The target is the protein component of ribonuclease P from Gammaproteobacteria.

Target sequence: MTGKRYPRSLRLLTPADFKRVMDGAVFKASQGSFLLLARPSESGNSRIGFIIAKKKVRLAVDRNRIKRCVRDDFRLMNSELPAMDIVFLARQDLSVIDNMTLHDNCRDALRKLARKARQQPSQESPPQPS

Starting nanobody, numbered sequentially along the chain: QVQLQESGGGLVQAGGSLRLSCAASGRADILLLMGWFRQAPGKEREFVAAVWLDYDSTYYADSVKGRFTISRDNAKNTVFLQMNSLKPEDTAVYYCAGGDDWVPRPTARSFNYWGKGTQVTVSS

This is the structural model for those sequences.
């Protein structure tokens, strides 16, 4: 066990990946205590990264619990999403929210994101000439 | 519900350096973004620099890149602007600004909280 291999999550945490989303996100879904920010993915698969500051969620065990819940929902809903790079951004202390509520809010936010992404078909389909 | 207080302004000769501080108080934990703007006499307020508080990403106006550095001390809810190689055209009132929501391209409208400003004067 070396610390080098554990940062495989670096693909979700590389400064370039996060900067690309933070500068170029076109979809936002808010759930009060967190935001999902997203832009189309060039890789054909969706990816998710996390910004959960210690100032907002103090205990590492809680930050890891939140990440695990959100990754599970993301993985299960992946086929329903257009390919997007997504950043989960904590706004408040999420540790006070039980797992059932966190899952409900996360699934709702992911569905909102998917709906917003599908609402841009006019960007890719020919406009109706009328 | 968030108060911002600048300090560190003053008079400095051209080529010199100055460090501004901005302390956030009240409900400072809601801030996602902090930055600096400046306004010279007779000009509109312009963006100088910004930093995401929960993620290490910084932004600079072209006019200050390479000379100014924005940094933070999260333990103290404080953001700094290190200004090096100062020029007379950097003379302005510098305002600390804070935002509590994400926006794709920060402008003055992206910031909800503003300090009272601190004067920086660069003389020859």

All structures and outcomes here are computed predictions, and none has been checked by experiment.

## W52R

What affinity change is expected from W52R in CDR2, with the starting nanobody as the reference?

Prediction: None to speak of. W52 has no steady contact with the target. Arginine rests against target M22, hydrogen bonds to its backbone and forms a salt bridge with target D23. The cost of taking a flexible, charged side chain out of water may offset these gains. The reference keeps W52.

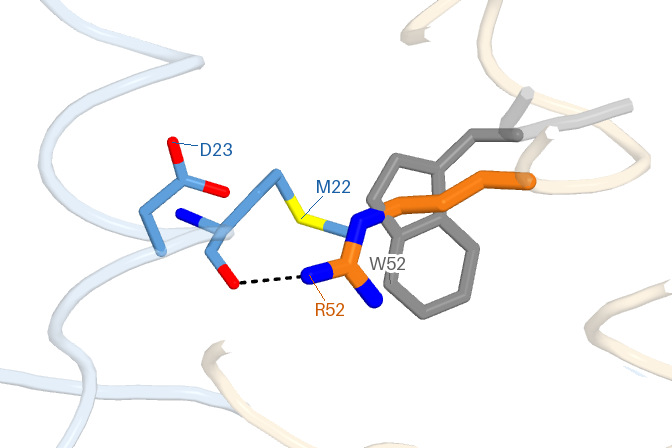
W52R beside target M22 and D23, with the old side chain in gray, the new one in orange and target residues in blue. These views use one predicted model apiece and draw its polar contacts as dashes; only those that persist from model to model count as bonds in the text.

## Y55I

Does Y55I, also in CDR2, retain, exceed or fall short of the reference's binding?

Prediction: It falls far short. Y55 lies against target M22 and I51, and with isoleucine the nanobody no longer docks reliably. Isoleucine is hydrophobic too, but it is shorter and branched, and probably cannot cover this patch as a flat ring does.

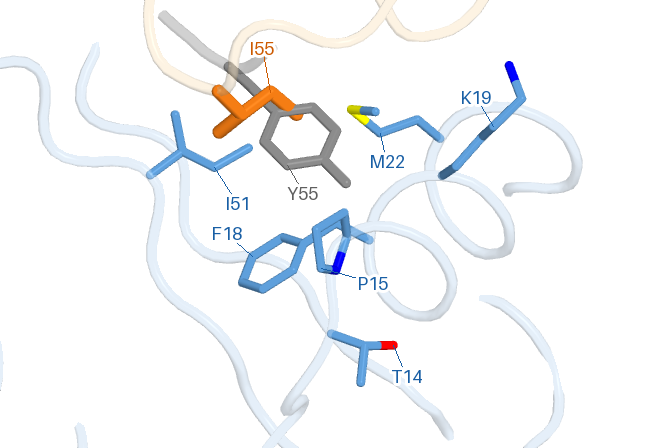
Y55I with target F18, K19, M22 and I51.

## L31G and S57H

Is the variant with L31G in CDR1 and S57H in CDR2 better, worse or a tie?

Prediction: Much worse. In the reference, L31 only grazes target K56 and S57 has no stable partner, yet the variant has no dependable binding mode. Glycine could loosen CDR1, or histidine could crowd CDR2, but the contacts do not say which matters.

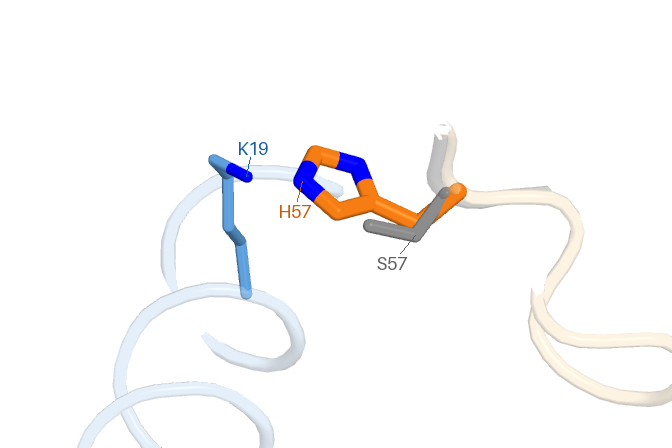
S57H overlaid on the reference pose, near target K19.

## W102M

Should W102M in CDR3 count as a downgrade?

Prediction: Yes, a large one. W102 spreads its rings across target M22, A25 and L37. With methionine, the nanobody's position becomes uncertain. A thin, flexible chain seems a poor replacement for a broad, rigid surface, even though both are nonpolar.

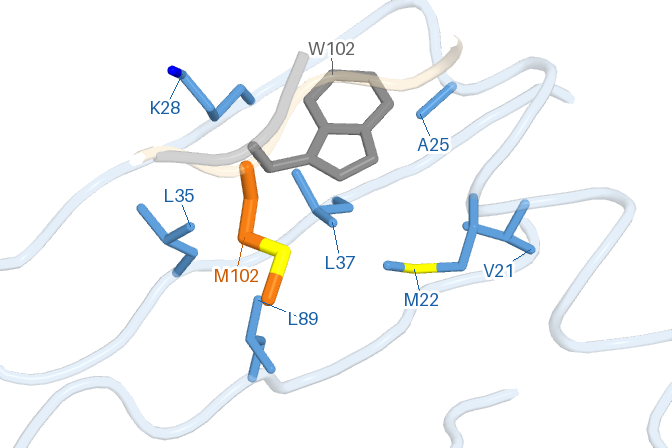
W102M overlaid on the reference pose, with target M22, A25, L35 and L37.

## D101W and P104R

How is affinity expected to change with D101W and P104R, both in CDR3?

Prediction: A large decrease. D101 forms a salt bridge with target K28, while P104 brushes target M22, D23 and A25. The variant yields no trustworthy complex. It gives up both a charge pair and a proline that may shape the loop around W102, so either substitution could be responsible.

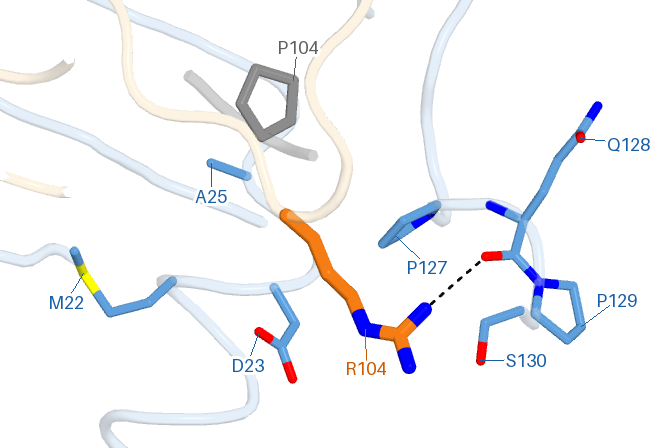
P104R with target M22, D23, A25 and the C-terminal residues P127 to S130.

## Y55I and W102Y

Does combining Y55I with W102Y match, beat or trail the reference?

Prediction: It trails by a wide margin. Both original rings touch target M22, with Y55 also reaching I51 and W102 reaching A25 and L37. Once both are replaced, no clear docking arrangement emerges. Y55I already does this alone, so we learn little about tyrosine at 102.

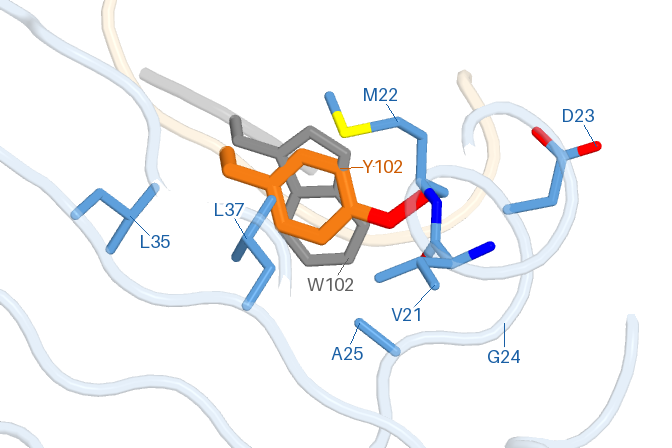
W102Y with target M22, A25, L35 and L37.

## D54E and Y55E

Better, worse or tie: where do D54E and Y55E together land?

Prediction: Far worse. D54 sits against target A53 and pairs with target K56, while Y55 covers target M22 and I51. The variant cannot be placed with any certainty. D54E keeps its charge, whereas Y55E brings a carboxylate to a nonpolar patch. That makes Y55E the likelier cause, though the two are not separated.

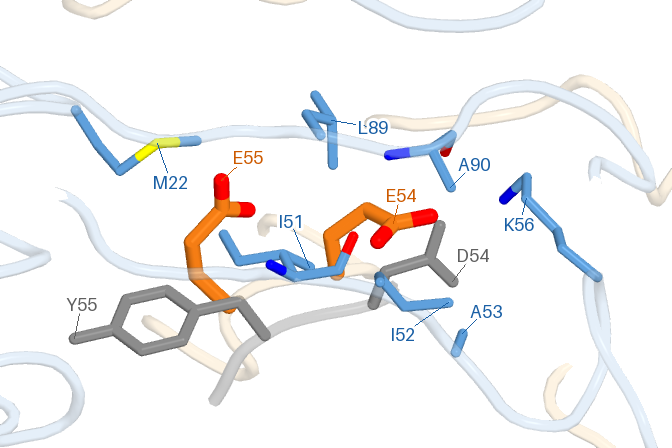
D54E and Y55E overlaid on the reference pose, with target M22, I51, A53 and K56.

## Y55R

Is Y55R a step down from the reference?

Prediction: Yes, a steep one. Arginine has the length to stand in for tyrosine against target M22 and I51, but the docking again becomes unreliable. Alongside isoleucine and glutamate, this suggests that the patch calls for an aromatic ring.

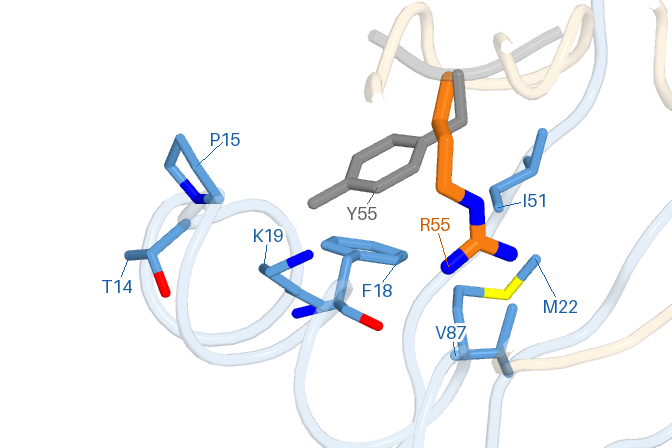
Y55R overlaid on the reference pose, with target F18, K19, M22 and I51.

## L31P

What should L31P do to affinity?

Prediction: Lower it sharply. The variant has no well-defined placement, which the loss of a glancing contact with target K56 hardly explains. Proline restricts the backbone and lacks an amide hydrogen. Since the earlier glycine variant also fares badly, L31 may help hold CDR1 in shape.

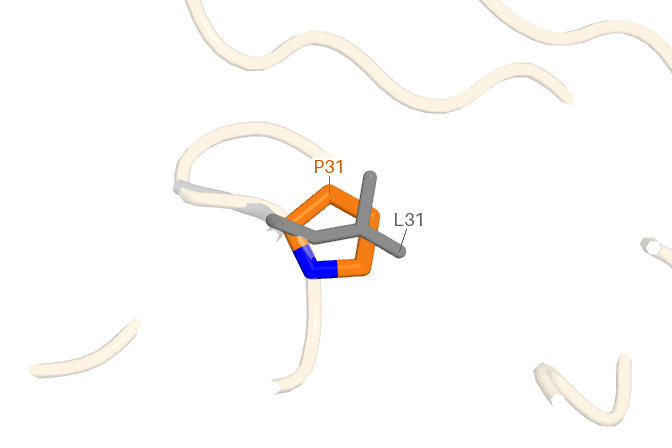
L31P overlaid on the reference pose, with no target residue close enough to draw.

## Y59W

Does Y59W in CDR2 retain, exceed or fall short of the reference's binding?

Prediction: It retains it. Y59 hydrogen bonds to target D23, which tryptophan only skims. That bond appears dispensable, perhaps because water can replace it. The reference keeps Y59.

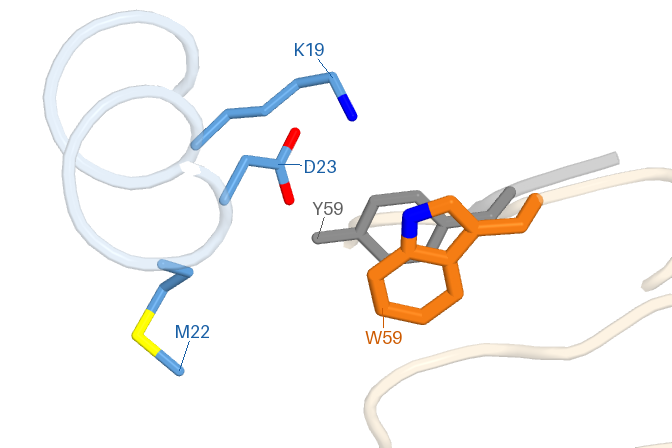
Y59W with target K19, M22 and D23.

## L31G and D100P

Is L31G paired with the CDR3 substitution D100P better, worse or a tie?

Prediction: Much worse. In the reference, L31 lightly touches target K56 and D100 makes a backbone hydrogen bond with target R91. The variant finds no convincing fit. Glycine frees one loop while proline constrains another, and either could disturb the binding surface.

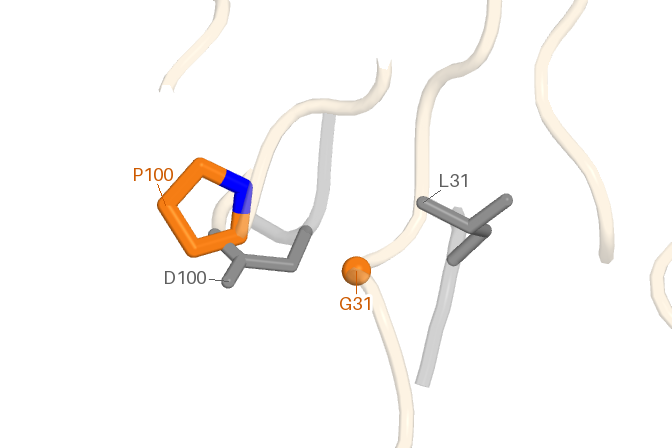
D100P and L31G, with no target residue close enough to draw.

## S57D and Y59K

Should S57D with Y59K, both in CDR2, be considered a downgrade?

Prediction: No, an upgrade. S57 has no lasting contact, whereas D57 forms a salt bridge with target K19, although it also sits near the like-charged target D23. K59 gives up tyrosine's hydrogen bond to D23 and finds no steady partner. Elsewhere, binder W102 gains contact with target L89.

The new salt bridge is a plausible source of the gain, but neither substitution is tried alone. Both are carried into the new reference.

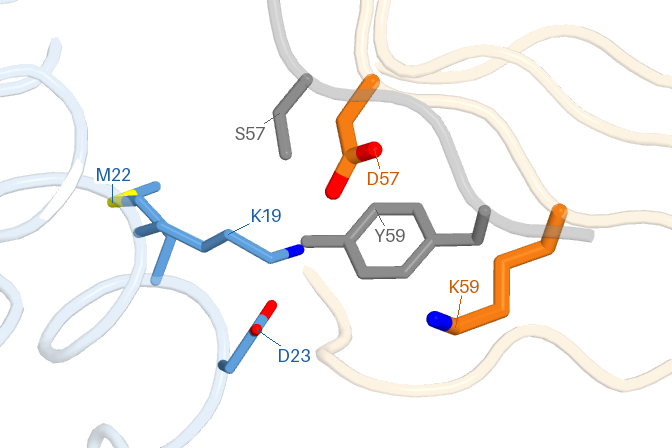
S57D and Y59K with target K19, M22 and D23.

## P106F

What affinity change is expected from P106F in CDR3?

Prediction: An increase. Neither proline nor phenylalanine makes steady contact with the target, so the effect is probably indirect, perhaps through the shape of CDR3.

Binder K59 now forms a salt bridge with target D23, while lying near the like-charged target K19. Binder W102 gains a hydrogen bond to the backbone of target M22, but loses its backbone hydrogen bond with target K28 and its contact with L89. These trades do not clearly explain the gain. P106F joins the reference.

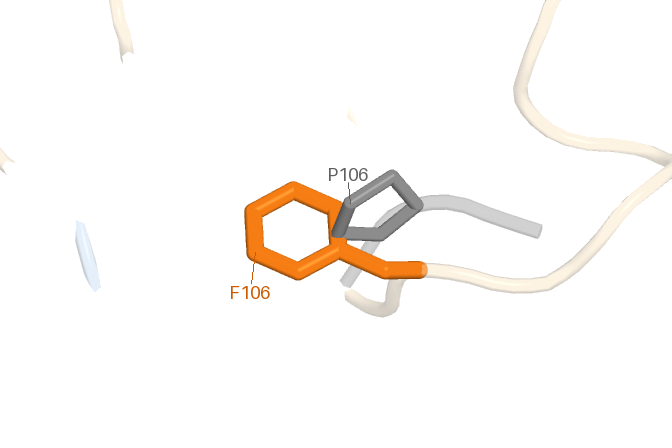
P106F, with no target residue close enough to draw.

## K59Y and W102Y

Does the variant with K59Y and W102Y match, beat or trail this reference?

Prediction: It trails badly. Y59 touches and hydrogen bonds to target D23, replacing lysine's salt bridge and removing the like-charge pairing with target K19. Y102 keeps tryptophan's partners, target M22, A25 and L37, and the hydrogen bond to the M22 backbone.

So similar a set of contacts does not account for the drop. The smaller ring may fill the site less well, in keeping with W102M, but the lost salt bridge could also contribute.

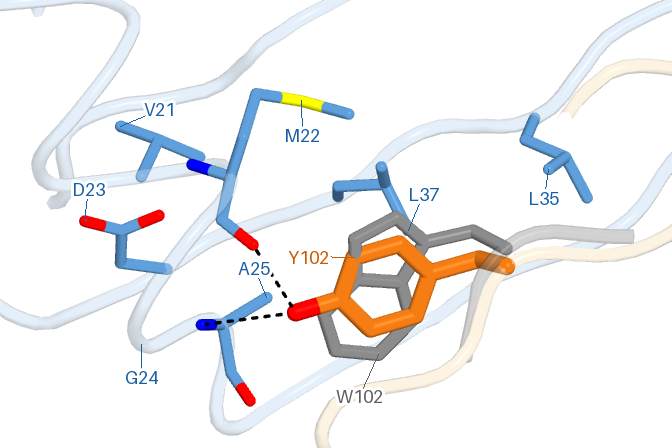
W102Y with target V21, M22, A25, L35 and L37.

## Y55W

Better, worse or tie: where does Y55W land?

Prediction: Better. Tryptophan keeps tyrosine's contacts with target M22 and I51 and extends to L89. Binder L32 also settles against target L89, and binder W102 regains its backbone hydrogen bond with target K28. A larger aromatic face seems to cover more of the nonpolar patch, which fits the poor showing of isoleucine, glutamate and arginine here. Y55W joins the reference.

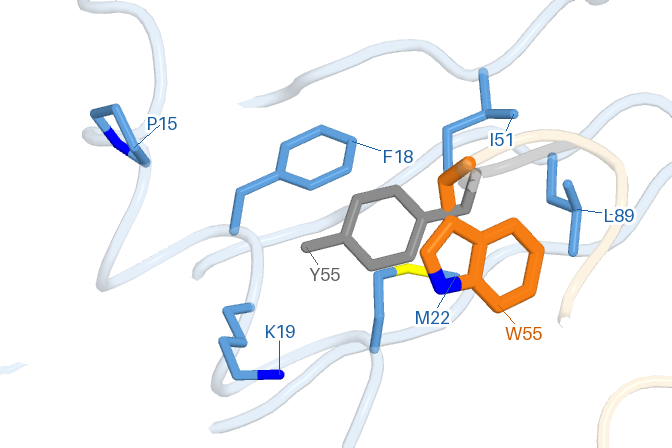
Y55W with target F18, M22, I51 and L89.

## D100N

Is D100N a step down from the reference?

Prediction: No, essentially a lateral move. In this reference, D100 meets target R91 through both a backbone hydrogen bond and a salt bridge. Asparagine keeps the hydrogen bond and loses the charge pair, suggesting that the charge adds little. The reference keeps D100.

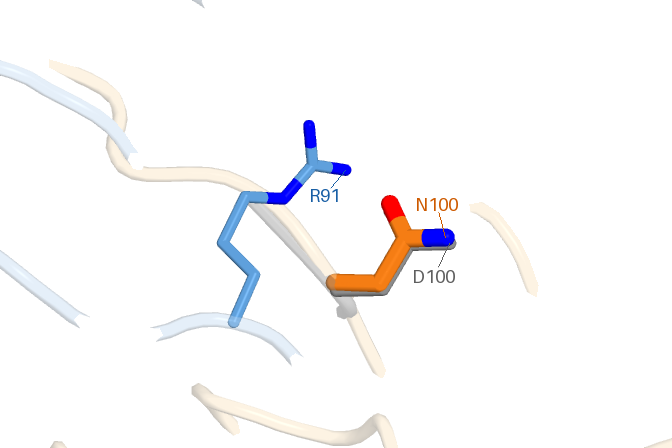
D100N with target R91.

## What the target wants

The best design carries Y55W, S57D, Y59K and P106F. It has a confidently modelled interface and is predicted to bind far better than the starting nanobody.

Final sequence: QVQLQESGGGLVQAGGSLRLSCAASGRADILLLMGWFRQAPGKEREFVAAVWLDWDDTKYADSVKGRFTISRDNAKNTVFLQMNSLKPEDTAVYYCAGGDDWVPRFTARSFNYWGKGTQVTVSS

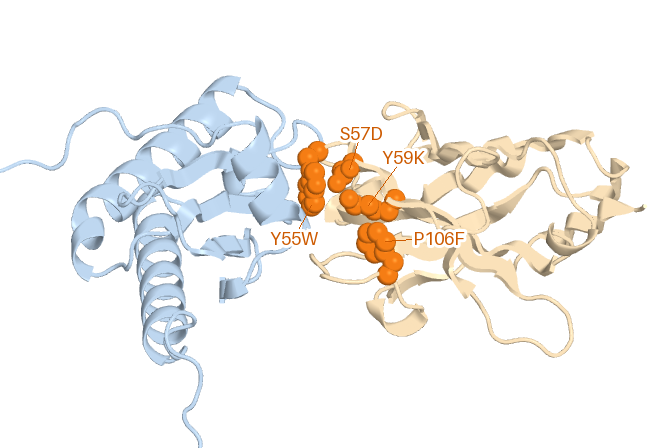
The final complex, with the target in pale blue, the binder in pale orange and side chains that differ from the start as orange spheres.

Above all, the predictions favor two large aromatic side chains on the target's nonpolar surface. Binder W55 covers target M22, I51 and L89, with binder L32 also on L89. Binder W102 lies against target A25 and L37 and hydrogen bonds to the M22 backbone. Tryptophan does best among the residues tried at both positions.

Around this core, they favor acidic binder residues facing the target's lysines: D54 with K56, D57 with K19 and D101 with K28, though none of these pairs is tested alone. Binder K59 complements target D23. Position 100 accepts aspartate or asparagine, both keeping the backbone hydrogen bond to target R91. Phenylalanine is preferred to proline at 106, apparently without a direct contact.

The predictions argue against non-aromatic residues at binder position 55, smaller ones at 102, and proline or possibly glycine in place of L31. Extra contacts alone, as with W52R, do not guarantee a predicted gain.